# A Helical Minibinder Against a Ubiquitin-like Protein

The target is a ubiquitin-like domain-containing protein from the fish group Percomorphaceae, possibly only part of the full chain.

Target sequence: MDITISLLKGEPHILRVHPHDTVGSLKILIQQKLGIACETQKLVFVNGSSTTLNNDSATLESYSLRSGAKLSLLVTPVTPVAPIQVFFQNDKGVNTTYDIKPDETVSHFKSRVEAREGVAVSQQRLLHEGKEMNEGKLSNYKIRANSTIFQTLRLRGG

Its site is a largely nonpolar face of strands around Val44, Val46 and Leu74, edged by Lys42 and by loops bearing Leu8 and Lys9, Asn47 to Ser49, and Thr76 to Thr79.

Starting binder, 93 residues: SEYELIEIVQFFLVAIQYQIERRRRRYRLEEELEDEEEEERLLKELDKLKDKALKVIESRDRKEMRKFLDEIVEFAEKNGIENEEIDEYKKNQ

In silico complex, binder last:
């Protein structure tokens, strides 16, 4: 489906998306296409009243978005924060590092792991201090410089 | 916080634009040509407010942003624009 993204000024941008895409994946697409950092984006659906797409893990269809939907993109510039280095241990015990921003979402980080390790986002089970990370920002899970994120594989049936 | 003000400024301008465009579409369907032309003029005035908004937001000055929000609210009132969030802002002044 095609959706229209409008900033305060400038021409609207038409993006092709799938109804099962998440709000988080839409923000990544906007960053890729428009160069606007995900953490600065606030997507609002204005239609007599307003609905903010607050849940990055929610699908676009869960917000009742259909082809031709018009979203307003509010950009809130943030003070630049230097990335921090974290350790990542995969399910085979191999250690690597990532440079992350504290306000980076778990969903976005999982996409980076998929790109680097080849493990599908849906198969990733990421742990910090024994707590599984699924939603929200990495900082919500007390991720700091030199934290270790552990990957396990999701097991079904068993 | 200054980030909340930045968001509110943008939100109010988006909400105002929506109402003006809705009224313009209605006038067009009703063939009220003079009223439709007046809404087009309001959109041009709104564009000037949007230009000022970008400068005020870049300044990060909370006092200037609050002052500019008052300008936006006055524009909405002058032009009969109703919005729940703008009305709530006025009530809390």
């Amino acid at each position: 489906m095609d959706i229209t993204i409008s900033l305060l000024k400038g021409e609207p941008h038409i993006l092709r998306v799938h109804p099962h895409d998440t709000v988080g994946s839409l923000k990544i697409l906007i960053q890729q296409k428009l160069g606007i950092a995900c953490e600065t984006q606030k997507l609002v659906f204005v239609n007599g009243s307003s609905t903010t797409l607050n849940n990055d893990s929610a699908t676009l269809e869960s917000y009742s978005l259909r082809s031709g939907a018009k979203l307003s993109l509010l950009v809130t510039p943030v003070t630049p924060v230097a990335p921090i280095q974290v350790f990542f241990q995969n399910d085979k015990g191999v250690n690597t590092t990532y440079d992350i921003k504290p306000d980076e979402t778990v969903s976005h980080f999982k996409s980076r792991v998929e790109a680097r390790e080849g493990v599908a986002v849906s198969q990733q089970r990421l742990l910090h201090e024994g707590k599984e990370m699924n939603e929200g920002k990495l900082s919500n899970y007390k991720i700091r410089a030199n934290s270790t994120i552990f990957q396990t594989l999701r097991l079904r049936g068993g | 916080s200054e980030y909340e003000l930045i968001e509110i400024v943008q939100f109010f301008l988006v909400a105002i634009q929506y109402q003006i465009e809705r009224r313009r579409r209605r006038y067009r369907l009703e063939e009220e040509l003079e009223d439709e032309e007046e809404e087009e003029r309001l959109l041009k005035e709104l564009d000037k407010l949007k230009d000022k908004a970008l400068k005020v937001i870049e300044s990060r000055d909370r006092k200037e942003m609050r002052k500019f929000l008052d300008e936006i609210v006055e524009f909405a009132e002058k032009n009969g624009i109703e919005n729940e969030e703008i009305d709530e802002y006025k009530k809390n002044q």

The binder lays helix 1 across the strands and helix 2 against the target's Leu8 and Lys9. All structures and outcomes here are computed predictions, not measurements. Each mutant is built from, and compared with, the best design so far, called the parent sequence. Edited residues are always the binder's.

1. The edits are Tyr18 to Ile in helix 1 and Glu85 to Ser in helix 4. Tyr18 lies against the target's Val46, Asn47 and Gly48 and hydrogen-bonds to the Gly48 backbone; Glu85 grazes target Ser50. Modelled in complex, the mutant is seemingly a weaker binder. Ile18 reaches only Val46, and Ser85 makes no lasting contact. Lost loop coverage may be responsible, though the edits cannot be separated.

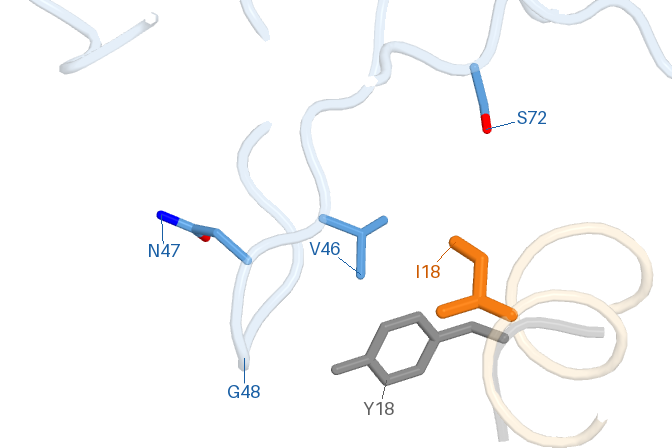
Tyr18 to Ile beside target Val46, Asn47, Gly48 and Ser72, with the old side chain gray, the new one orange and target residues blue. These views use one predicted model apiece and draw its polar contacts as dashes; only those that persist from model to model count as bonds in the text.

2. Glu7 to Arg, in helix 1, replaces the salt-bridge partner of target Lys42, while Leu54 to Phe, in helix 2, enlarges a residue resting on target Leu8 and Lys9. With both included, the binder is predicted to fall far short of the parent sequence. No reliable bound arrangement emerges. Repulsion between Arg7 and Lys42 is a plausible contributor.

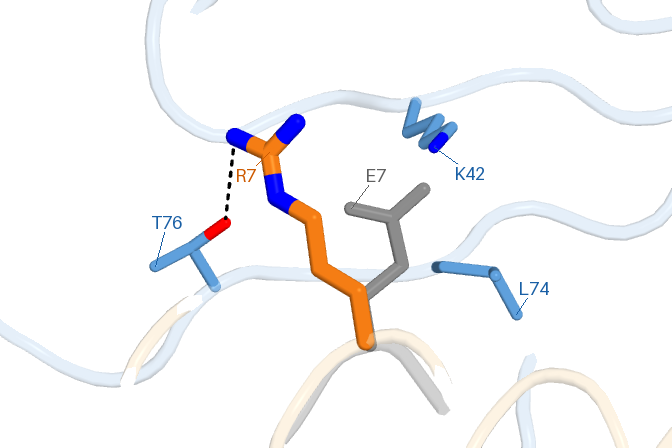
Glu7 to Arg, with target Lys42, Leu74 and Thr76.

3. Leu54 to Phe is now paired with Asp47 to Glu, at a helix 2 position that brushes target Lys9. The modelled interface is less stable. Glu47 still only brushes Lys9, and Phe54 keeps the leucine's partners. The ring may fit this loop poorly, but the contacts reveal no cause.

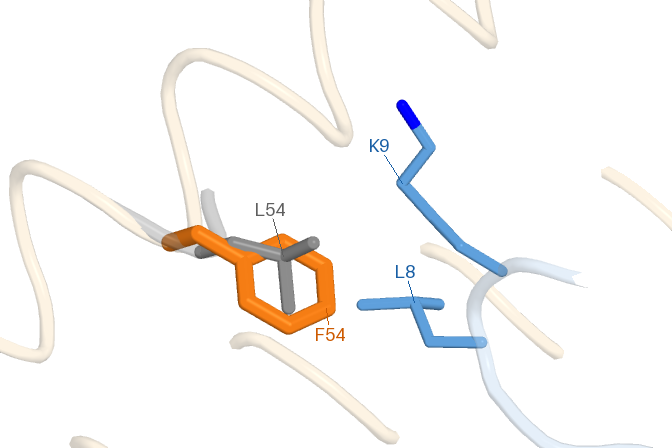
Leu54 to Phe, with target Leu8 and Lys9.

4. Phe11 to Leu alters a helix 1 residue that presses on target Val44 and Ser50. With this edit, predicted binding improves. Leu11 touches those residues and Leu74 only lightly, while binder Ile6 and Ile57 gain contact with target Pro77 and Tyr18 loses its hydrogen bond. The smaller side chain perhaps lets the helix settle more comfortably. This mutant becomes the parent sequence.

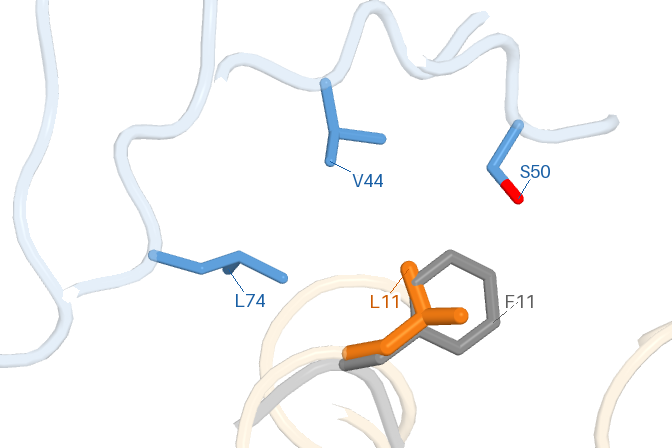
Phe11 to Leu, with target Val44, Ser50 and Leu74.

5. Tyr3 to Leu and Tyr18 to Val remove rings from helix 1, one lying on target Thr76, the other on Val46 and Asn47. Predicted affinity is about the same, and the parent sequence stays. Leu3 skims Thr76 and Pro77, and Val18 keeps only Val46. Binder Asn83 and Glu84 form new hydrogen bonds with target Gly48, which may offset the losses.

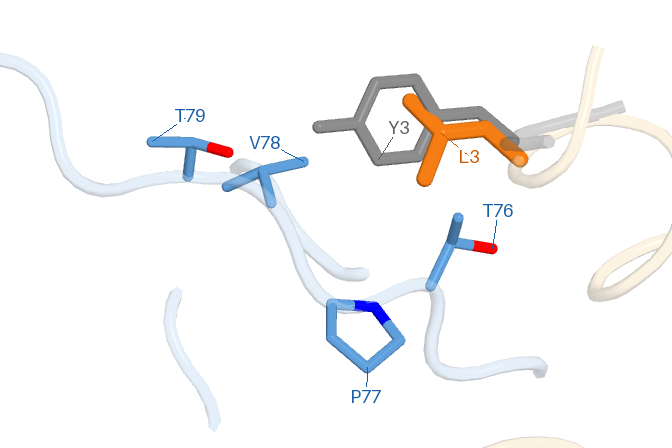
Tyr3 to Leu, with target Thr76, Pro77, Val78 and Thr79.

6. Tyr18 to Phe takes the hydroxyl off the ring that covers target Val46 and Asn47. The computed grip neither tightens nor loosens appreciably, so the edit is not kept. Phe18 retains both contacts, suggesting that the hydroxyl adds little in this parent sequence.

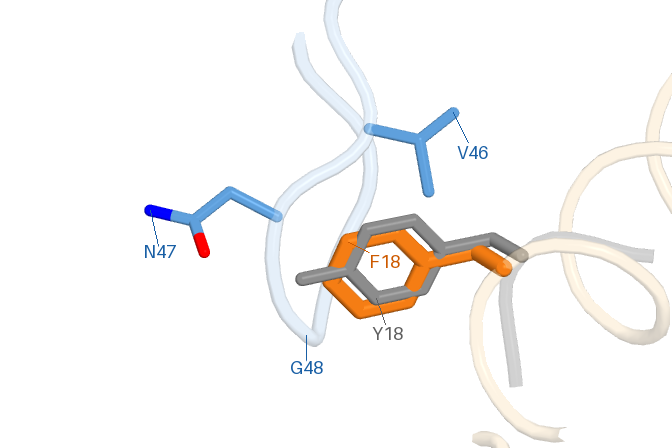
Tyr18 to Phe, with target Val46, Asn47 and Gly48.

7. Arg60 to Lys changes a binder loop residue at the fringe of target Pro77, Val78 and Thr79. In the modelled complex, the mutant seems no different as a binder and is set aside. Lys60 has no persistent partner, so the arginine's glancing contacts probably count for little.

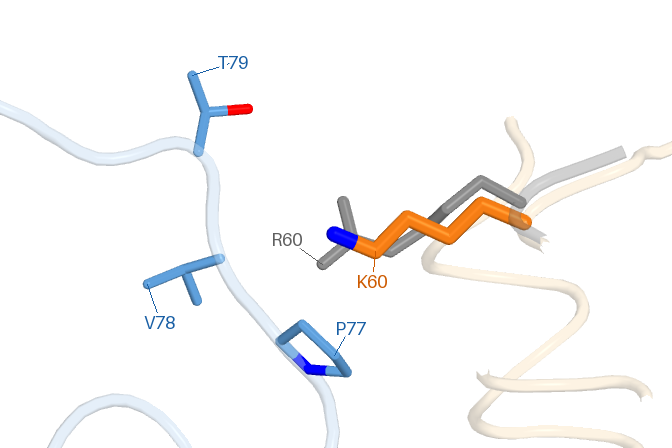
Arg60 to Lys, with target Pro77, Val78 and Thr79.

8. Lys50 to Leu replaces a helix 2 residue that lies along target Leu8 and Lys9 and hydrogen-bonds to the Leu8 backbone. As long as it is included, the binder is expected to underperform the parent sequence. Leu50 keeps the packing but cannot make the side-chain hydrogen bond, and binder Leu54 slips off Leu8. New bonds from binder Gln17 and Tyr18 apparently do not compensate.

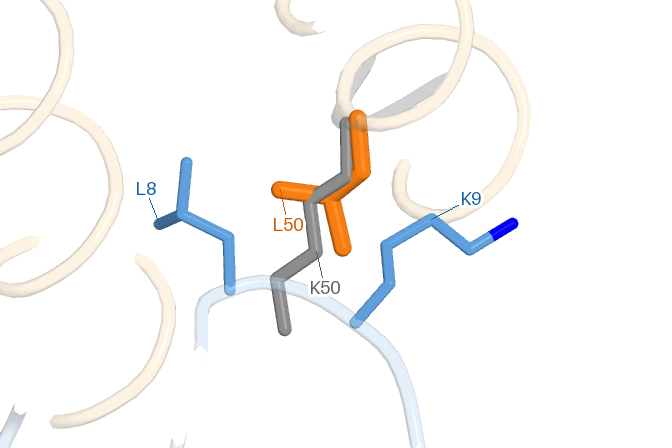
Lys50 to Leu, with target Leu8 and Lys9.

9. Tyr18 to Thr puts a small polar residue in place of the ring on target Val46 and Asn47. The interface is predicted to be less stable. Thr18 meets Val46 alone. Valine has the same reach and was tolerated alongside Leu3, so the likely cost is lost coverage combined with a hydroxyl beside a nonpolar surface.

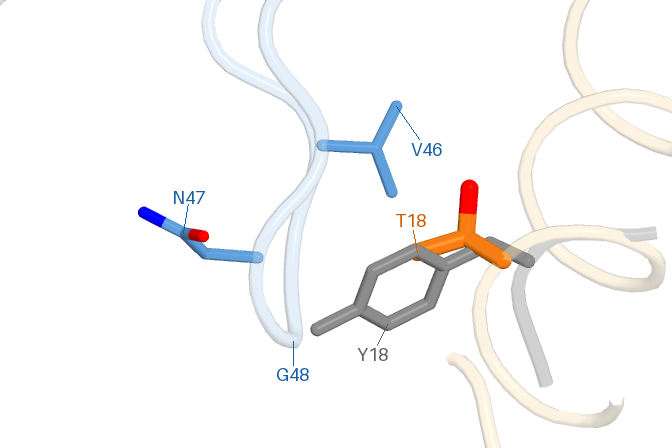
Tyr18 to Thr, with target Val46, Asn47 and Gly48.

10. Gln10 to Phe changes a helix 1 residue that rests on target Leu74 and hydrogen-bonds to the Val75 backbone. Binding would probably be compromised, according to the prediction. Phe10 spreads over Val44, Ser72, Leu73 and Leu74, but the Val75 bond disappears, as do those from binder Lys50 and Glu85. Broader packing seems a poor exchange for well-placed polar anchors.

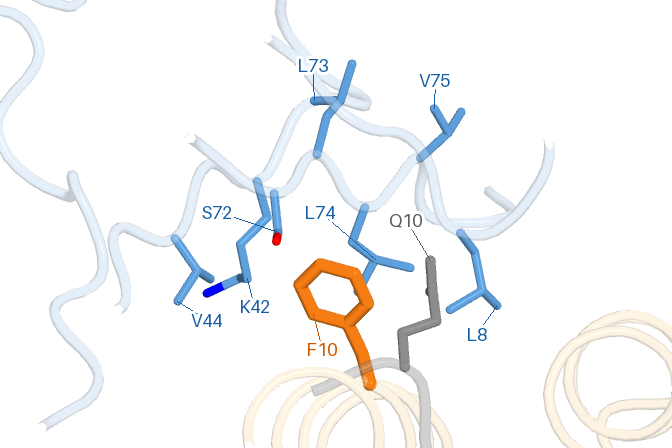
Gln10 to Phe, with target Leu8, Lys42, Val44 and Ser72 to Val75.

11. Gln10 to Trp and Lys50 to Phe put rings at the positions that hydrogen-bond to the backbone of target Val75 and Leu8. Predicted affinity decreases sharply. The mutant has no dependable placement on the target, so its contacts cannot be read. Disturbing both anchors while adding bulk is a likely cause.

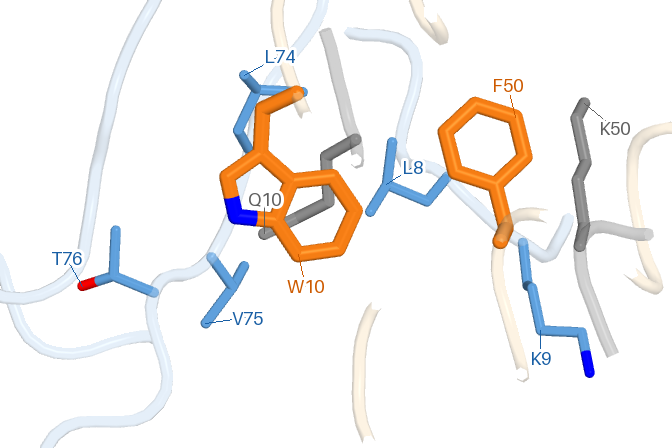
Gln10 to Trp and Lys50 to Phe, with target Leu8, Lys9, Leu74, Val75 and Thr76.

12. Tyr18 to Gln, at target Val46 and Asn47, is combined with Lys50 to Leu, at target Leu8 and Lys9. The modelled grip loosens greatly. Gln18 touches only Val46, and Leu50 again lacks the backbone bond. The drop exceeds that for Leu50 alone, suggesting that the polar glutamine adds its own penalty.

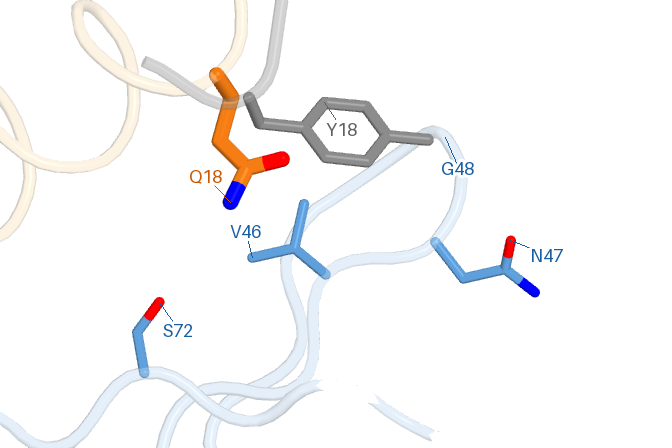
Tyr18 to Gln, with target Val46, Asn47, Gly48 and Ser72.

13. Asp35 to Glu and Glu39 to Leu alter helix 2 positions with no regular target contact. The modelled mutant appears to bind much like the parent sequence, which is retained. Neither new side chain engages the target, presumably because both lie too far away.

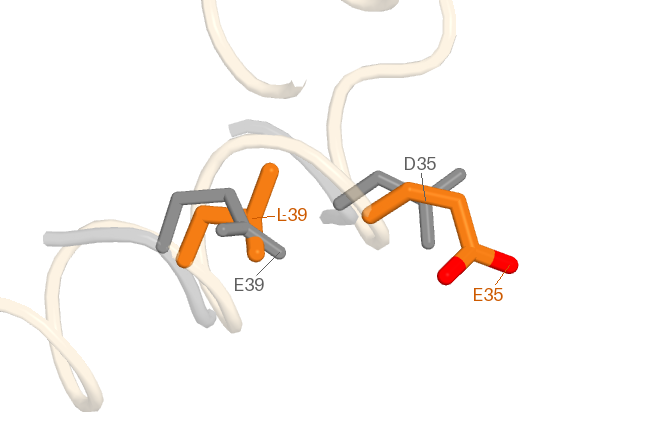
Asp35 to Glu and Glu39 to Leu, with no target residue near enough to draw.

14. Leu11 to Tyr changes a residue lightly touching target Val44, Ser50 and Leu74, and Tyr18 to Arg changes the one on Val46 and Asn47. With both present, the binder is expected to trail the parent sequence badly. Tyr11 only grazes Ser50 and Leu74, Arg18 keeps just Val46, and binder Glu85 loses its bond to Ser50. Renewed bulk at 11, a charge beside Val46, or both may be to blame.

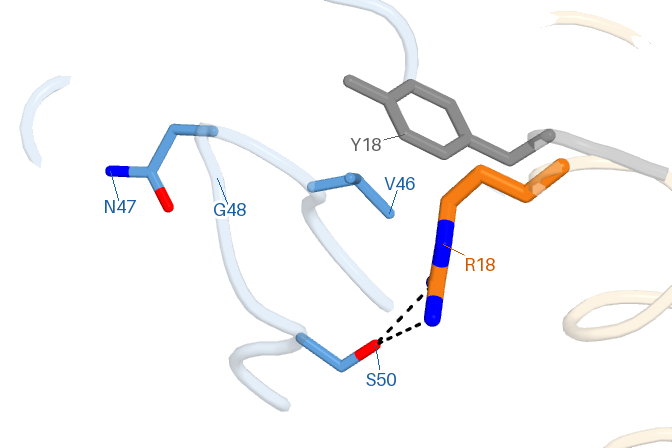
Tyr18 to Arg, with target Val46, Asn47, Gly48 and Ser50.

15. Glu7 to Tyr gives up the salt bridge to target Lys42, and Ala15 to Leu enlarges a helix 1 residue with no consistent contact. The predicted interface is more stable. Tyr7 lies against target Lys42, Leu74 and Thr76 and hydrogen-bonds to Thr52. Leu15 reaches Val46, and Tyr18 regains its bond to Gly48. The added packing plausibly outweighs the ion pair, although neither edit can be credited alone. Both pass into the parent sequence.

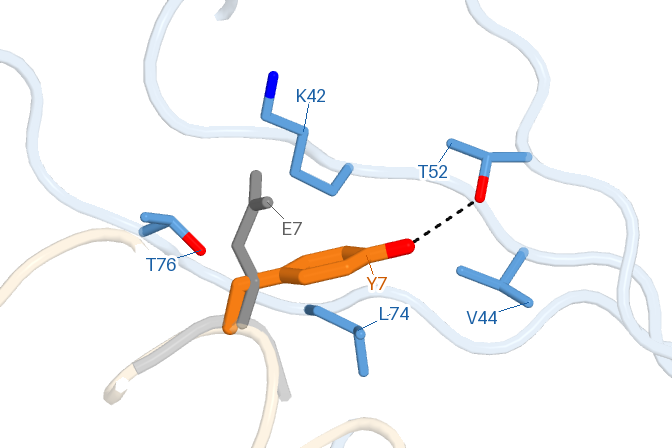
Glu7 to Tyr, with target Lys42, Val44, Thr52, Leu74 and Thr76.

16. Ile6 to Met swaps a branched helix 1 side chain, resting on target Thr76 and Pro77, for a flexible one. Predicted binding is essentially untouched, and Ile6 stays. Met6 holds only Thr76, so this edge of the site seems to allow some variation in nonpolar shape.

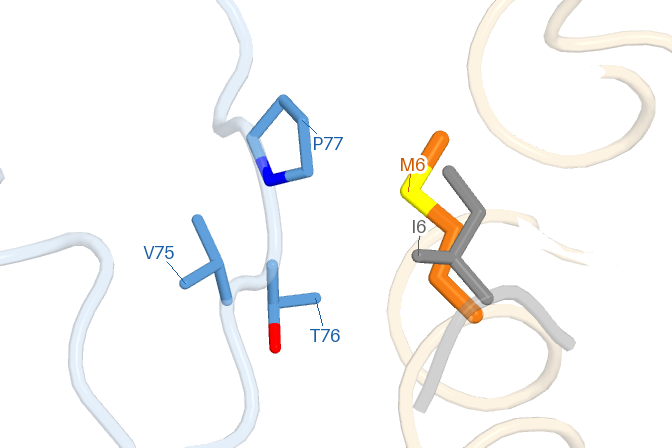
Ile6 to Met, with target Val75, Thr76 and Pro77.

17. Lys67 to Arg changes a helix 3 residue that has no stable target partner. Computed affinity is maintained, and the parent sequence stands. Arg67 likewise stays clear of the target and preserves the charge, which probably explains the result.

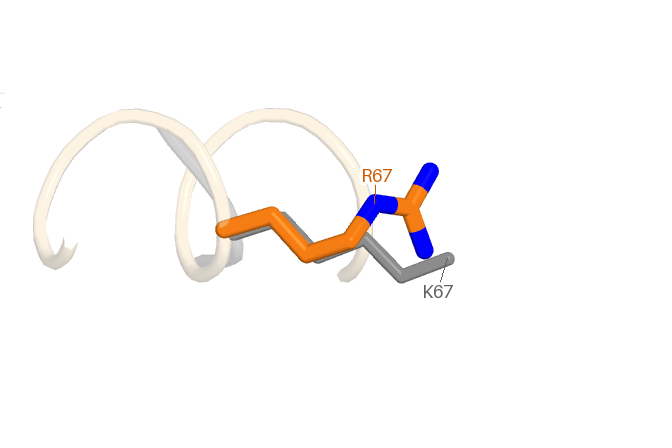
Lys67 to Arg, with no target residue within drawing range.

The best design overall is mutant 15, carrying Glu7 to Tyr, Phe11 to Leu and Ala15 to Leu. It is predicted to bind far better than the starting design, with a confidently modelled interface.

Final sequence: SEYELIYIVQLFLVLIQYQIERRRRRYRLEEELEDEEEEERLLKELDKLKDKALKVIESRDRKEMRKFLDEIVEFAEKNGIENEEIDEYKKNQ

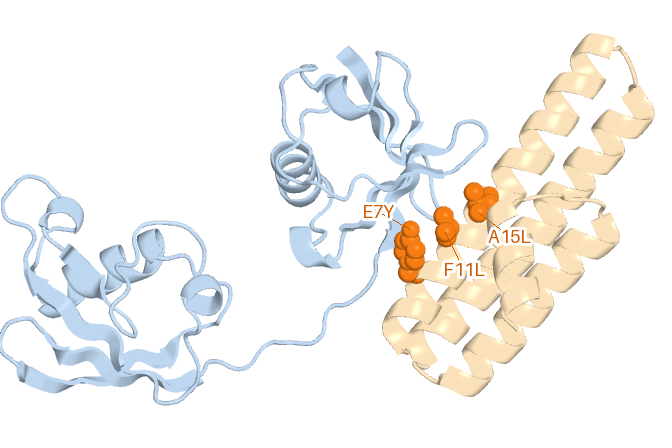
The final complex, with the target pale blue, the binder pale orange and side chains that differ from the start as orange spheres.

The predictions favor a helix 1 that covers the target's strands with nonpolar side chains of fitting size: leucine rather than a ring at binder position 11 and, as a pair, Tyr7 by target Lys42 and Thr52 with Leu15 on target Val46. Position 18 is best kept as tyrosine or phenylalanine, reaching from Val46 to Asn47, though valine passes in one combination. Binder Gln10 and Lys50 supply polar anchors to the backbone of target Val75 and Leu8, while Leu54 packs on the Leu8 loop and Asp51 pairs with Lys9. Binder positions 3, 6 and 60 appear more forgiving.

The predictions disfavor nonpolar replacements for the two anchors and threonine or glutamine at 18. On the less certain evidence of paired edits, they also argue against arginine at 7 or 18 and phenylalanine at 54. Above all, they favor added packing that leaves the hydrogen bonds to the target's backbone at Val75 and Leu8 intact.